The target is a bacterial addiction module antidote protein of the HigA family.

Target sequence: MRPIAIHPGEILKEEFMVPLSITAYALAKHTGMQQTAIGEIIKGKRGITADTAIRLGLFFDMSAEFWMNVQARYNLDELADAYAKNKKPVVTPYARIAPAAA

Starting nanobody, numbered sequentially rather than by an antibody scheme: QVQLVESGGGLVQAGGSLRLSCAASGSSIKGYTMGWYRQAPGKQREVVATSVSVRITDYADSVKGRFTISRDNDKNTVDLQMNNLKPEDTADYYCRAARVSGDGSIEPYWGQGTQVTVSS

Folding the sequences together gives this model.
């Protein structure tokens, strides 16, 4: 089964760096990030923080929200995959706990 | 190396629409981040819309839902469809092509601009 969750680092590498021929060195130089941090992000070992999102947004003239949304989508998809394989959390909706008797 | 020529500006009533076009020559835009920027008198130039690729675009908050950037790598053009225009959209609009060169430096190219005036 192909995983549904796509890490933001894969987006950064395959949709930005590769098509634009931007190296991790050049990205580090212009964003002020450590090259090792960029390496961990594109390998899927590090997520995108708000600070990283702001730096990438400034460099690409895009919103930081673009990157935060990619990260949020990944977090939700990753958990959805895990819950499909394991026990889902048991949460009773508020309306079902205490129906109002007016 | 890449030359950019904007067109499509003009005078339009608030609520109206305009389509700006940016024609590139000298090089393919394929390896470039393309964008539309604007500058109102006495203000700093600001990003309006960015196209990293056909699939990757983003917009300034002030234009989201109203403006659409599209690029055509085969025709070597980048367009900006502007709908529901407001007086605060009045500005000179500039097309930009940018990439990182092999030595890591950034080399932006700018068009000459096209004027958009939105009357109330």
């Amino acid at each position: 089964m192909r995983p549904i969750a796509i890490h933001p680092g894969e987006i950064l590498k395959e949709e930005f760096m590769v098509p634009l021929s931007i190296t991790a060195y050049a990205l580090a130089k212009h964003t002020g990030m450590q090259q090792t941090a960029i390496g961990e992000i594109i390998k899927g070992k590090r997520g995108i923080t708000a600070d990283t999102a702001i730096r990438l947004g400034l460099f690409f003239d895009m919103s930081a929200e673009f990157w935060m949304n990619v990260q949020a989508r990944y977090n939700l998809d990753e958990l959805a995959d895990a819950y499909a394989k394991n026990k889902k959390p048991v949460v009773t909706p508020y309306a079902r706990i205490a129906p109002a008797a007016a | 190396q890449v030359q950019l020529v904007e067109s499509g500006g003009g005078l339009v009533q608030a609520g109206g629409s305009l389509r700006l076009s940016c024609a590139a020559s000298g090089s393919s835009i394929k390896g470039y981040t393309m964008g539309w920027y604007r500058q109102a008198p006495g203000k700093q130039r600001e990003v309006v819309a960015t196209s990293v690729s056909v699939r990757i675009t983003d917009y300034a908050d002030s234009v989201k839902g109203r403006f659409t950037i599209s690029r055509d790598n085969d025709k070597n053009t980048v367009d900006l469809q502007m709908n529901n225009l407001k007086p605060e959209d009045t500005a000179d609009y500039y097309c930009r092509a940018a990439r990182v060169s092999g030595d890591g430096s950034i080399e932006p190219y700018w068009g000459q601009g096209t004027q958009v005036t939105v009357s109330s």

All structures and effects on binding described here are computed predictions, not measurements.

The first trial combines V52A, T57Y, D58E and S105E. In the binder's CDR2, Val52 rests against target Phe16 and Leu20, while Asp58 lies on target Met62 and hydrogen-bonds to the backbone and side chain of Ser63. Binder Thr57 and Ser105 only graze the target. The variant looks like a far worse binder in the prediction, so the starting nanobody remains the parent sequence, the best design so far. No reliable pose emerges, but shortening the valine and lengthening the aspartate could each disturb a close fit.

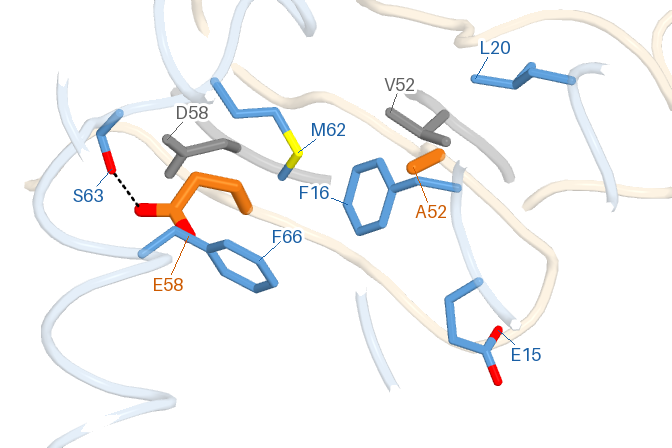
D58E and V52A near target Phe16, Leu20, Met62 and Ser63, with old side chains in gray, new ones in orange and target residues in blue. Only one of the repeated predictions is pictured each time, with dashes for its possible hydrogen bonds; some don't hold up in repeat predictions, and the text doesn't count them.

The second trial makes T33V in CDR1 and G104D in CDR3. Binder Thr33 brushes target Leu20 and Phe60, and the backbone of Gly104 hydrogen-bonds to target His30. The binder bearing both substitutions is predicted to stick better and becomes the parent sequence. Val33 now packs against target Leu20, while Asp104 keeps the backbone bond and adds contact with target Ala26. Either position may help by covering more nonpolar surface.

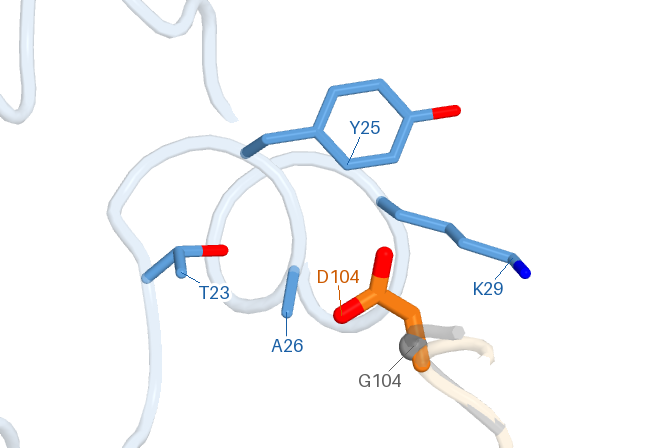
G104D beside target Thr23, Tyr25, Ala26 and Lys29.

The third trial, R55E with R96I, replaces two binder arginines that form salt bridges, Arg55 with target Glu15 and Arg96 with target Asp61. The pair seems to hurt predicted binding severely and is discarded. The variant cannot be placed with confidence, plausibly because one target carboxylate would face a like charge and the other a hydrocarbon.

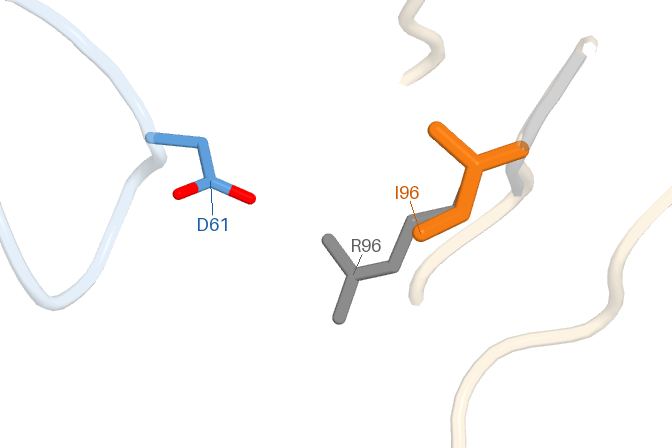
R96I near target Asp61, with the variant laid onto the pose of the parent sequence.

The fourth trial introduces S53T, A98K, G102D and S105G. Binder Ser53 and Ser105 lightly touch target Glu15 and His30, respectively, whereas Ala98 and Gly102 make no consistent contact. The variant is expected to gain affinity, and all four substitutions are carried forward. Lys98 forms a salt bridge with target Asp61 and a hydrogen bond to the backbone of Phe59. Binder Thr53 settles on target Pro19, and binder Thr50 gains packing against target Asp61. Since Asp102 and Gly105 add no contacts, Lys98 and Thr53 are the likelier contributors, although neither is tested alone.

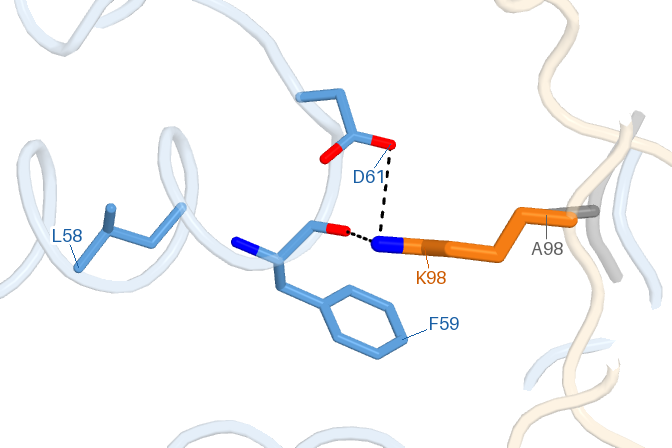
A98K with target Leu58, Phe59 and Asp61.

The fifth trial pairs K98Q with V100M. Binder Lys98 engages target Phe59 and Asp61, and Val100 sits among target Ile22, His30 and Phe59. It would seem that these substitutions leave predicted affinity much lower, and the parent sequence stands. Gln98 has no stable partner and binder Thr50 loses its packing on target Asp61, while Met100 touches the same residues as the valine. The cost may come from the missing charge, the bulk of methionine, or both.

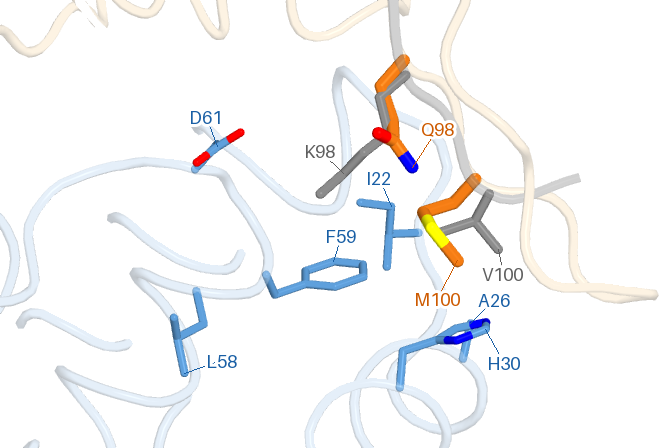
V100M and K98Q with target Ile22, His30, Phe59 and Asp61.

The sixth trial comprises S28T, Y32F, V33N and K98A. Binder Ser28 has no regular contact, Tyr32 grazes target Leu20, Val33 packs against that leucine, and Lys98 bonds to target Phe59 and Asp61. As modelled, the variant looks like neither a better nor a worse binder than the parent sequence, which is retained. Ala98 loses the lysine's interactions, but Asn33 keeps contact with target Leu20 and adds a hydrogen bond to the backbone of Phe60. That bond may offset the loss, and the lysine appears dispensable in this combination.

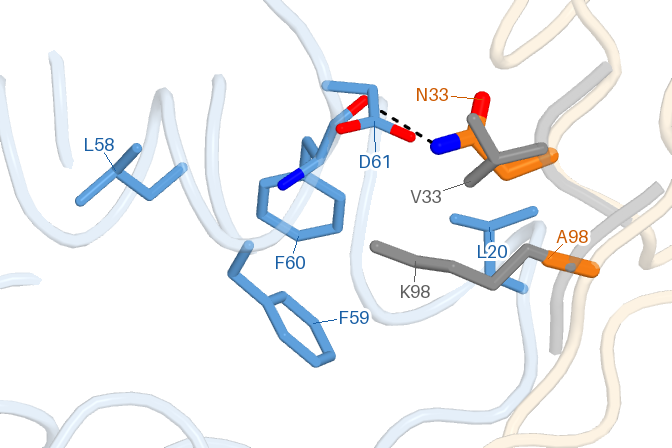
V33N and K98A with target Leu20, Phe59, Phe60 and Asp61.

The seventh trial applies G31D, V52E, K98L and I106R. Binder Gly31 skims target Pro19 and Leu20, Val52 covers target Phe16 and Leu20, Lys98 pairs with target Asp61, and Ile106 leans on target His30 and Phe59. The resulting binder is predicted to stick far worse than the parent sequence and is dropped. With no dependable pose, the cause is uncertain, but burying charges against largely nonpolar surfaces is generally costly.

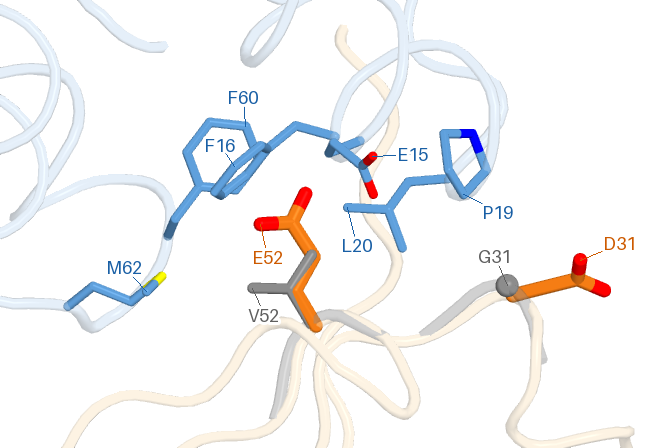
V52E and G31D near target Phe16, Pro19 and Leu20, with the variant laid onto the pose of the parent sequence.

The eighth trial makes G31L and P108A. Binder Gly31 is in marginal contact with target Pro19 and Leu20, and Pro108 has no steady partner. The pair seems to help computed binding and passes into the parent sequence. Leu31 packs against target Leu20, while Ala108 stays out of contact. Elsewhere, binder Asp104 picks up packing on target Ala26, and binder Val33 gives up its packing on target Leu20. The new hydrophobic contact at position 31 is the most direct explanation, though an indirect effect of removing the proline is possible.

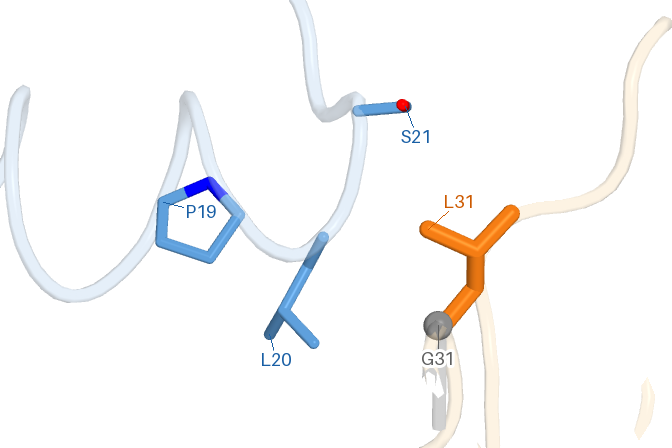
G31L beside target Pro19, Leu20 and Ser21.

The ninth trial combines R55E, T57S, R96H and D104Q. The binder's two arginines pair with target Glu15 and Asp61, Thr57 grazes target Met62, and Asp104 lies on target Tyr25 and Ala26 with a backbone bond to His30. The variant is expected to lose affinity and is not kept. Glu55 puts a negative charge near target Glu15, His96 scarcely reaches target Asp61, and binder Val52 slips off target Leu20. Gln104 preserves the aspartate's contacts and adds a hydrogen bond to target Thr23, apparently too little to repay the lost salt bridges.

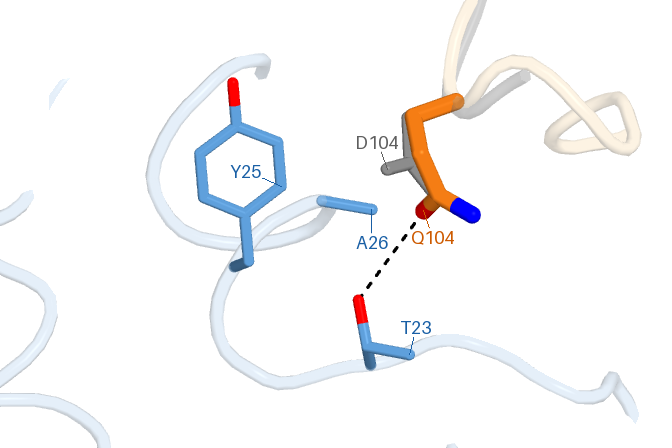
D104Q with target Thr23, Tyr25 and Ala26.

The tenth trial introduces D58Y and V100L. Binder Asp58 touches target Met62 and hydrogen-bonds to Ser63, while Val100 now rests on target Ile22. Predicted affinity would seem to be far lower, so the parent sequence is unchanged. Leu100 extends its reach to target Ala26, His30 and Phe59, but Tyr58 packs without hydrogen bonding. Binder Thr50 and Ile56 also lose target Met62, and Val52 loses target Leu20, which binder Thr53 picks up. The added packing probably cannot compensate for an unseated CDR2.

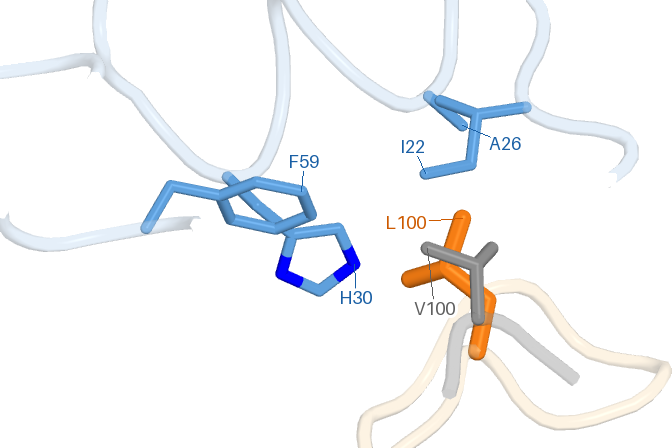
V100L among target Ile22, Ala26, His30 and Phe59.

The eleventh trial pairs L31V with D104I. Binder Leu31 covers target Leu20, and Asp104 meets target Tyr25, Ala26 and His30. The modelled variant looks like a worse binder than the parent sequence and is set aside. Val31 only brushes the target, Ile104 has no lasting contact, and binder Ile106 leaves target Phe59. Binder Val100 and Asp102 gain contacts with target His30 and Thr23, respectively, suggesting that CDR3 shifts. Both this shift and valine's shorter reach may contribute.

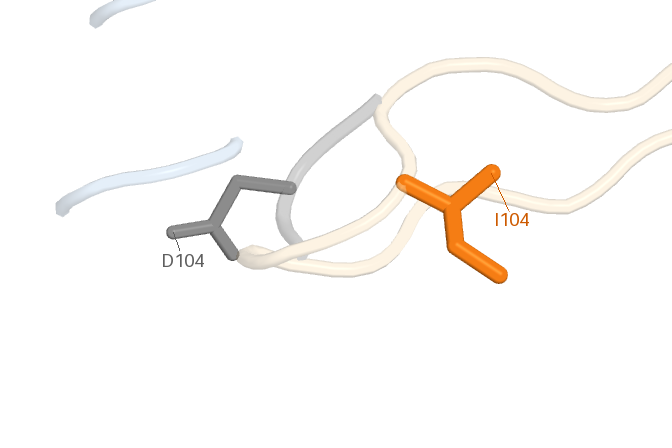
D104I, with the parent sequence laid onto the variant's pose and no target residue near enough to draw.

The twelfth trial makes R96Y and I106F in CDR3, where Arg96 pairs with target Asp61 and Ile106 lies against target His30 and Phe59. The binder bearing these aromatic residues is predicted to stick worse, and the parent sequence stays. Tyr96 hydrogen-bonds to and packs against target Asp61, but the binder's framework Tyr37 loses its own bond there. Phe106 merely grazes target His30, and some CDR2 packing disappears. A neutral hydrogen bond may be a poor replacement for the salt bridge, and the rings may fit badly.

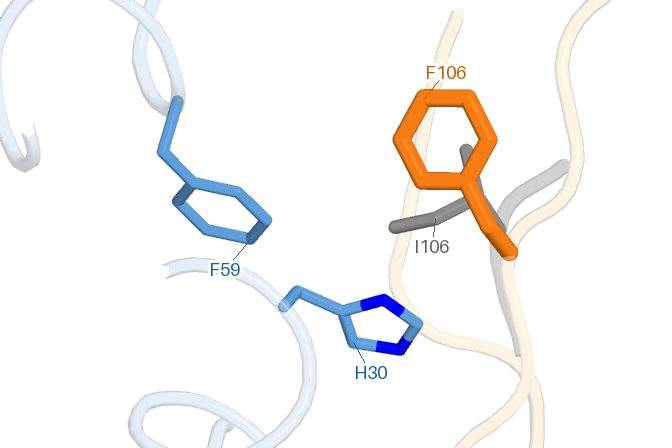
I106F with target His30 and Phe59.

The thirteenth trial, L31K with R96K, alters the binder's contact with target Leu20 and one of its salt bridges to target Asp61. The pair seems not to matter much for predicted binding and is not adopted. Lys96 maintains the salt bridge, and Lys31 packs along target Leu20 and Ser21 while hydrogen-bonding to the serine, although binder Ile56 loses target Met62. Positive charge may be the main requirement at position 96, and lysine's long carbon chain can apparently stand in for leucine at 31.

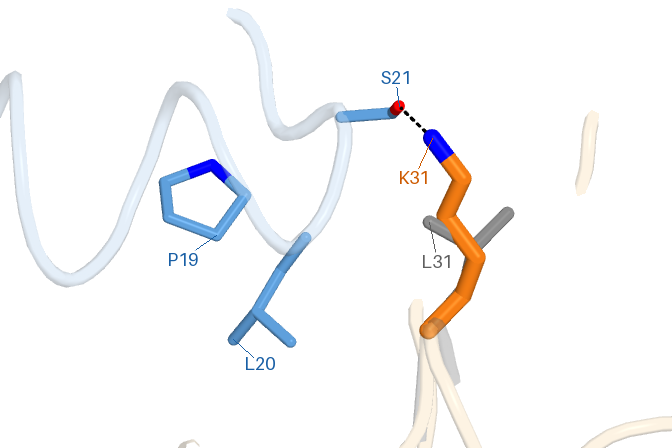
L31K beside target Pro19, Leu20 and Ser21.

The fourteenth trial applies R55I and D104Y. Binder Arg55 pairs with target Glu15, and Asp104 contacts target Tyr25, Ala26 and His30. The variant is expected to lose a great deal of affinity and is discarded. Neither new residue holds a stable contact, and binder Ile106 comes away from target Phe59. The interface probably weakens in both CDR2 and CDR3.

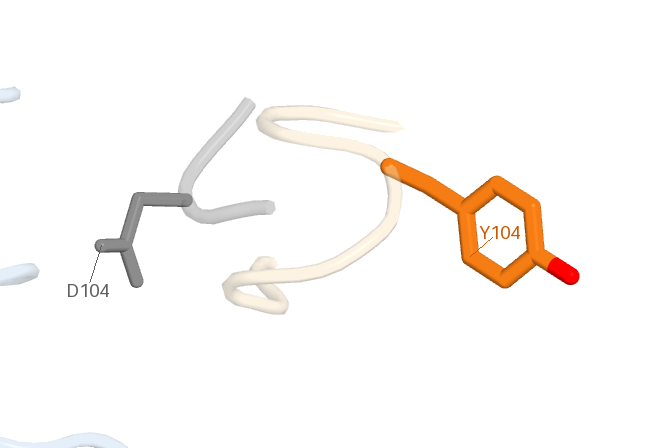
D104Y, with the parent sequence placed on the variant's pose and no target residue within drawing range.

The fifteenth trial makes L31Y and V33A in CDR1, where Leu31 rests on target Leu20 and Val33 now lies against target Phe60. It would seem that they leave computed affinity lower, and neither is kept. Both new residues only skim target Leu20. Binder Tyr37 and Arg55 gain some packing, but Thr50 and Val52 lose some, and the salt bridge from Lys98 to target Asp61 breaks. Leucine and valine may therefore help to seat the neighbouring loops.

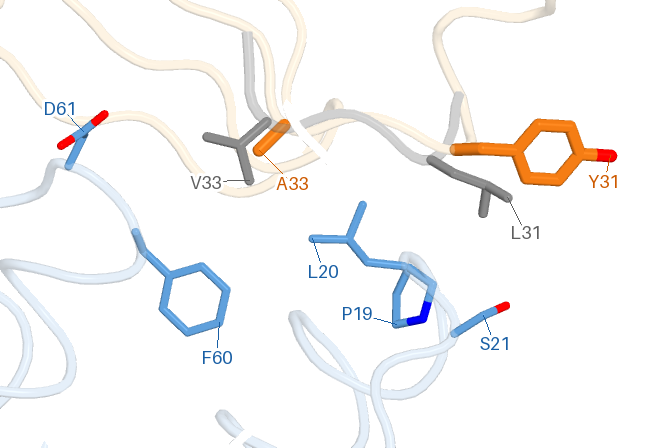
L31Y and V33A with target Pro19, Leu20, Ser21, Phe60 and Asp61.

The sixteenth trial combines V52L, R55Q, D58Y and D104I. Binder Val52 sits among target Phe16, Leu20 and Met62, while Arg55, Asp58 and Asp104 bond to target Glu15, Ser63 and His30, respectively. In the prediction the variant looks like a much worse binder, and the parent sequence stands. Leu52 trades target Leu20 for Phe60, the polar bonds at the other three positions vanish, and binder Thr50 and Ile56 lose target Met62. These losses presumably outweigh the contacts gained in CDR1 and CDR3, but no single substitution can be blamed.

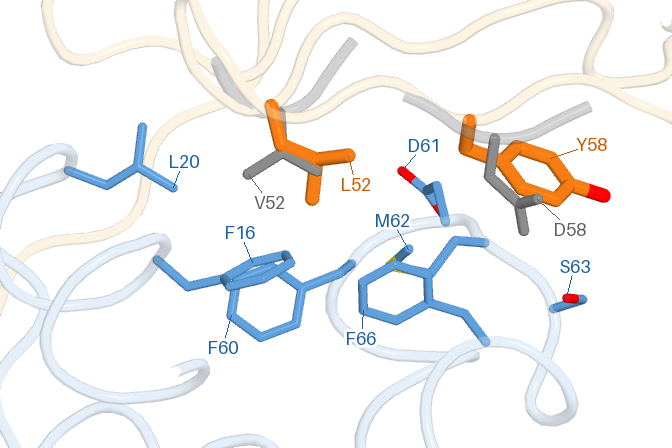
V52L and D58Y with target Phe16, Leu20, Phe60, Met62 and Ser63.

The seventeenth trial introduces L31M, V52T, I56G and D104E. Binder Leu31 and Val52 share target Leu20, Ile56 spans target Glu15, Phe16, Met62 and Phe66, and Asp104 lies on target Tyr25 and Ala26. This binder is predicted to stick far worse than the parent sequence and is dropped. Gly56 loses all the isoleucine's contacts, Thr52 retains only target Phe16, and Met31 makes only glancing contact. Glu104 keeps target Tyr25 and the backbone bond to His30, so lost hydrophobic packing in CDR2 is the likeliest cause.

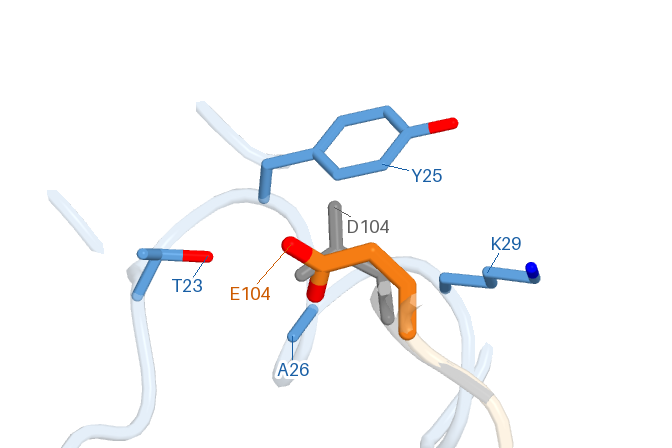
D104E beside target Thr23, Tyr25, Ala26 and Lys29.

The best design overall is that of the eighth trial, which carries G31L, T33V, S53T, A98K, G102D, G104D, S105G and P108A. It is predicted to bind far better than the starting nanobody, through a confidently modelled interface.

Final sequence: QVQLVESGGGLVQAGGSLRLSCAASGSSIKLYVMGWYRQAPGKQREVVATSVTVRITDYADSVKGRFTISRDNDKNTVDLQMNNLKPEDTADYYCRAKRVSDDDGIEAYWGQGTQVTVSS

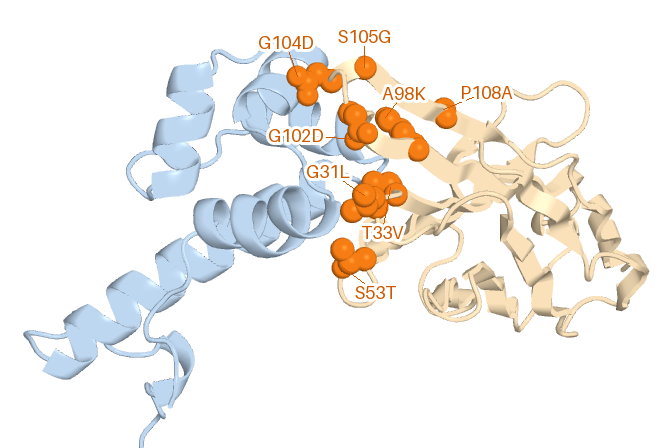
The whole final complex, with the target in pale blue, the binder in pale orange and side chains that differ from the start as orange spheres.

The predictions favor a binder that covers the target's nonpolar surface with aliphatic side chains of suitable size, although every trial changes several residues and individual roles are inferred. Binder Val52 and Ile56 cover target Phe16, Leu20, Met62 and Phe66, supported by Val33 on target Phe60 and Thr53 on target Pro19. Binder position 31 suits a chain that packs against target Leu20, as leucine and lysine do. In CDR3, Val100 and Ile106 cover target Ile22, His30 and Phe59.

They also favor complementary polar partners: binder Arg55 for target Glu15, binder Asp58 for target Ser63, and a positive charge at binder position 96 for target Asp61, assisted by Tyr37, Thr50 and the more replaceable Lys98. At binder position 104, aspartate, glutamate and glutamine preserve the backbone bond to target His30, whereas isoleucine and tyrosine do not. The substitutions to avoid, on these predictions, are those that remove or reverse the charges at binder positions 55 and 96, shrink or charge the hydrophobic residues of CDR2, enlarge Val100, or place aromatic rings at positions 31, 58, 104 or 106.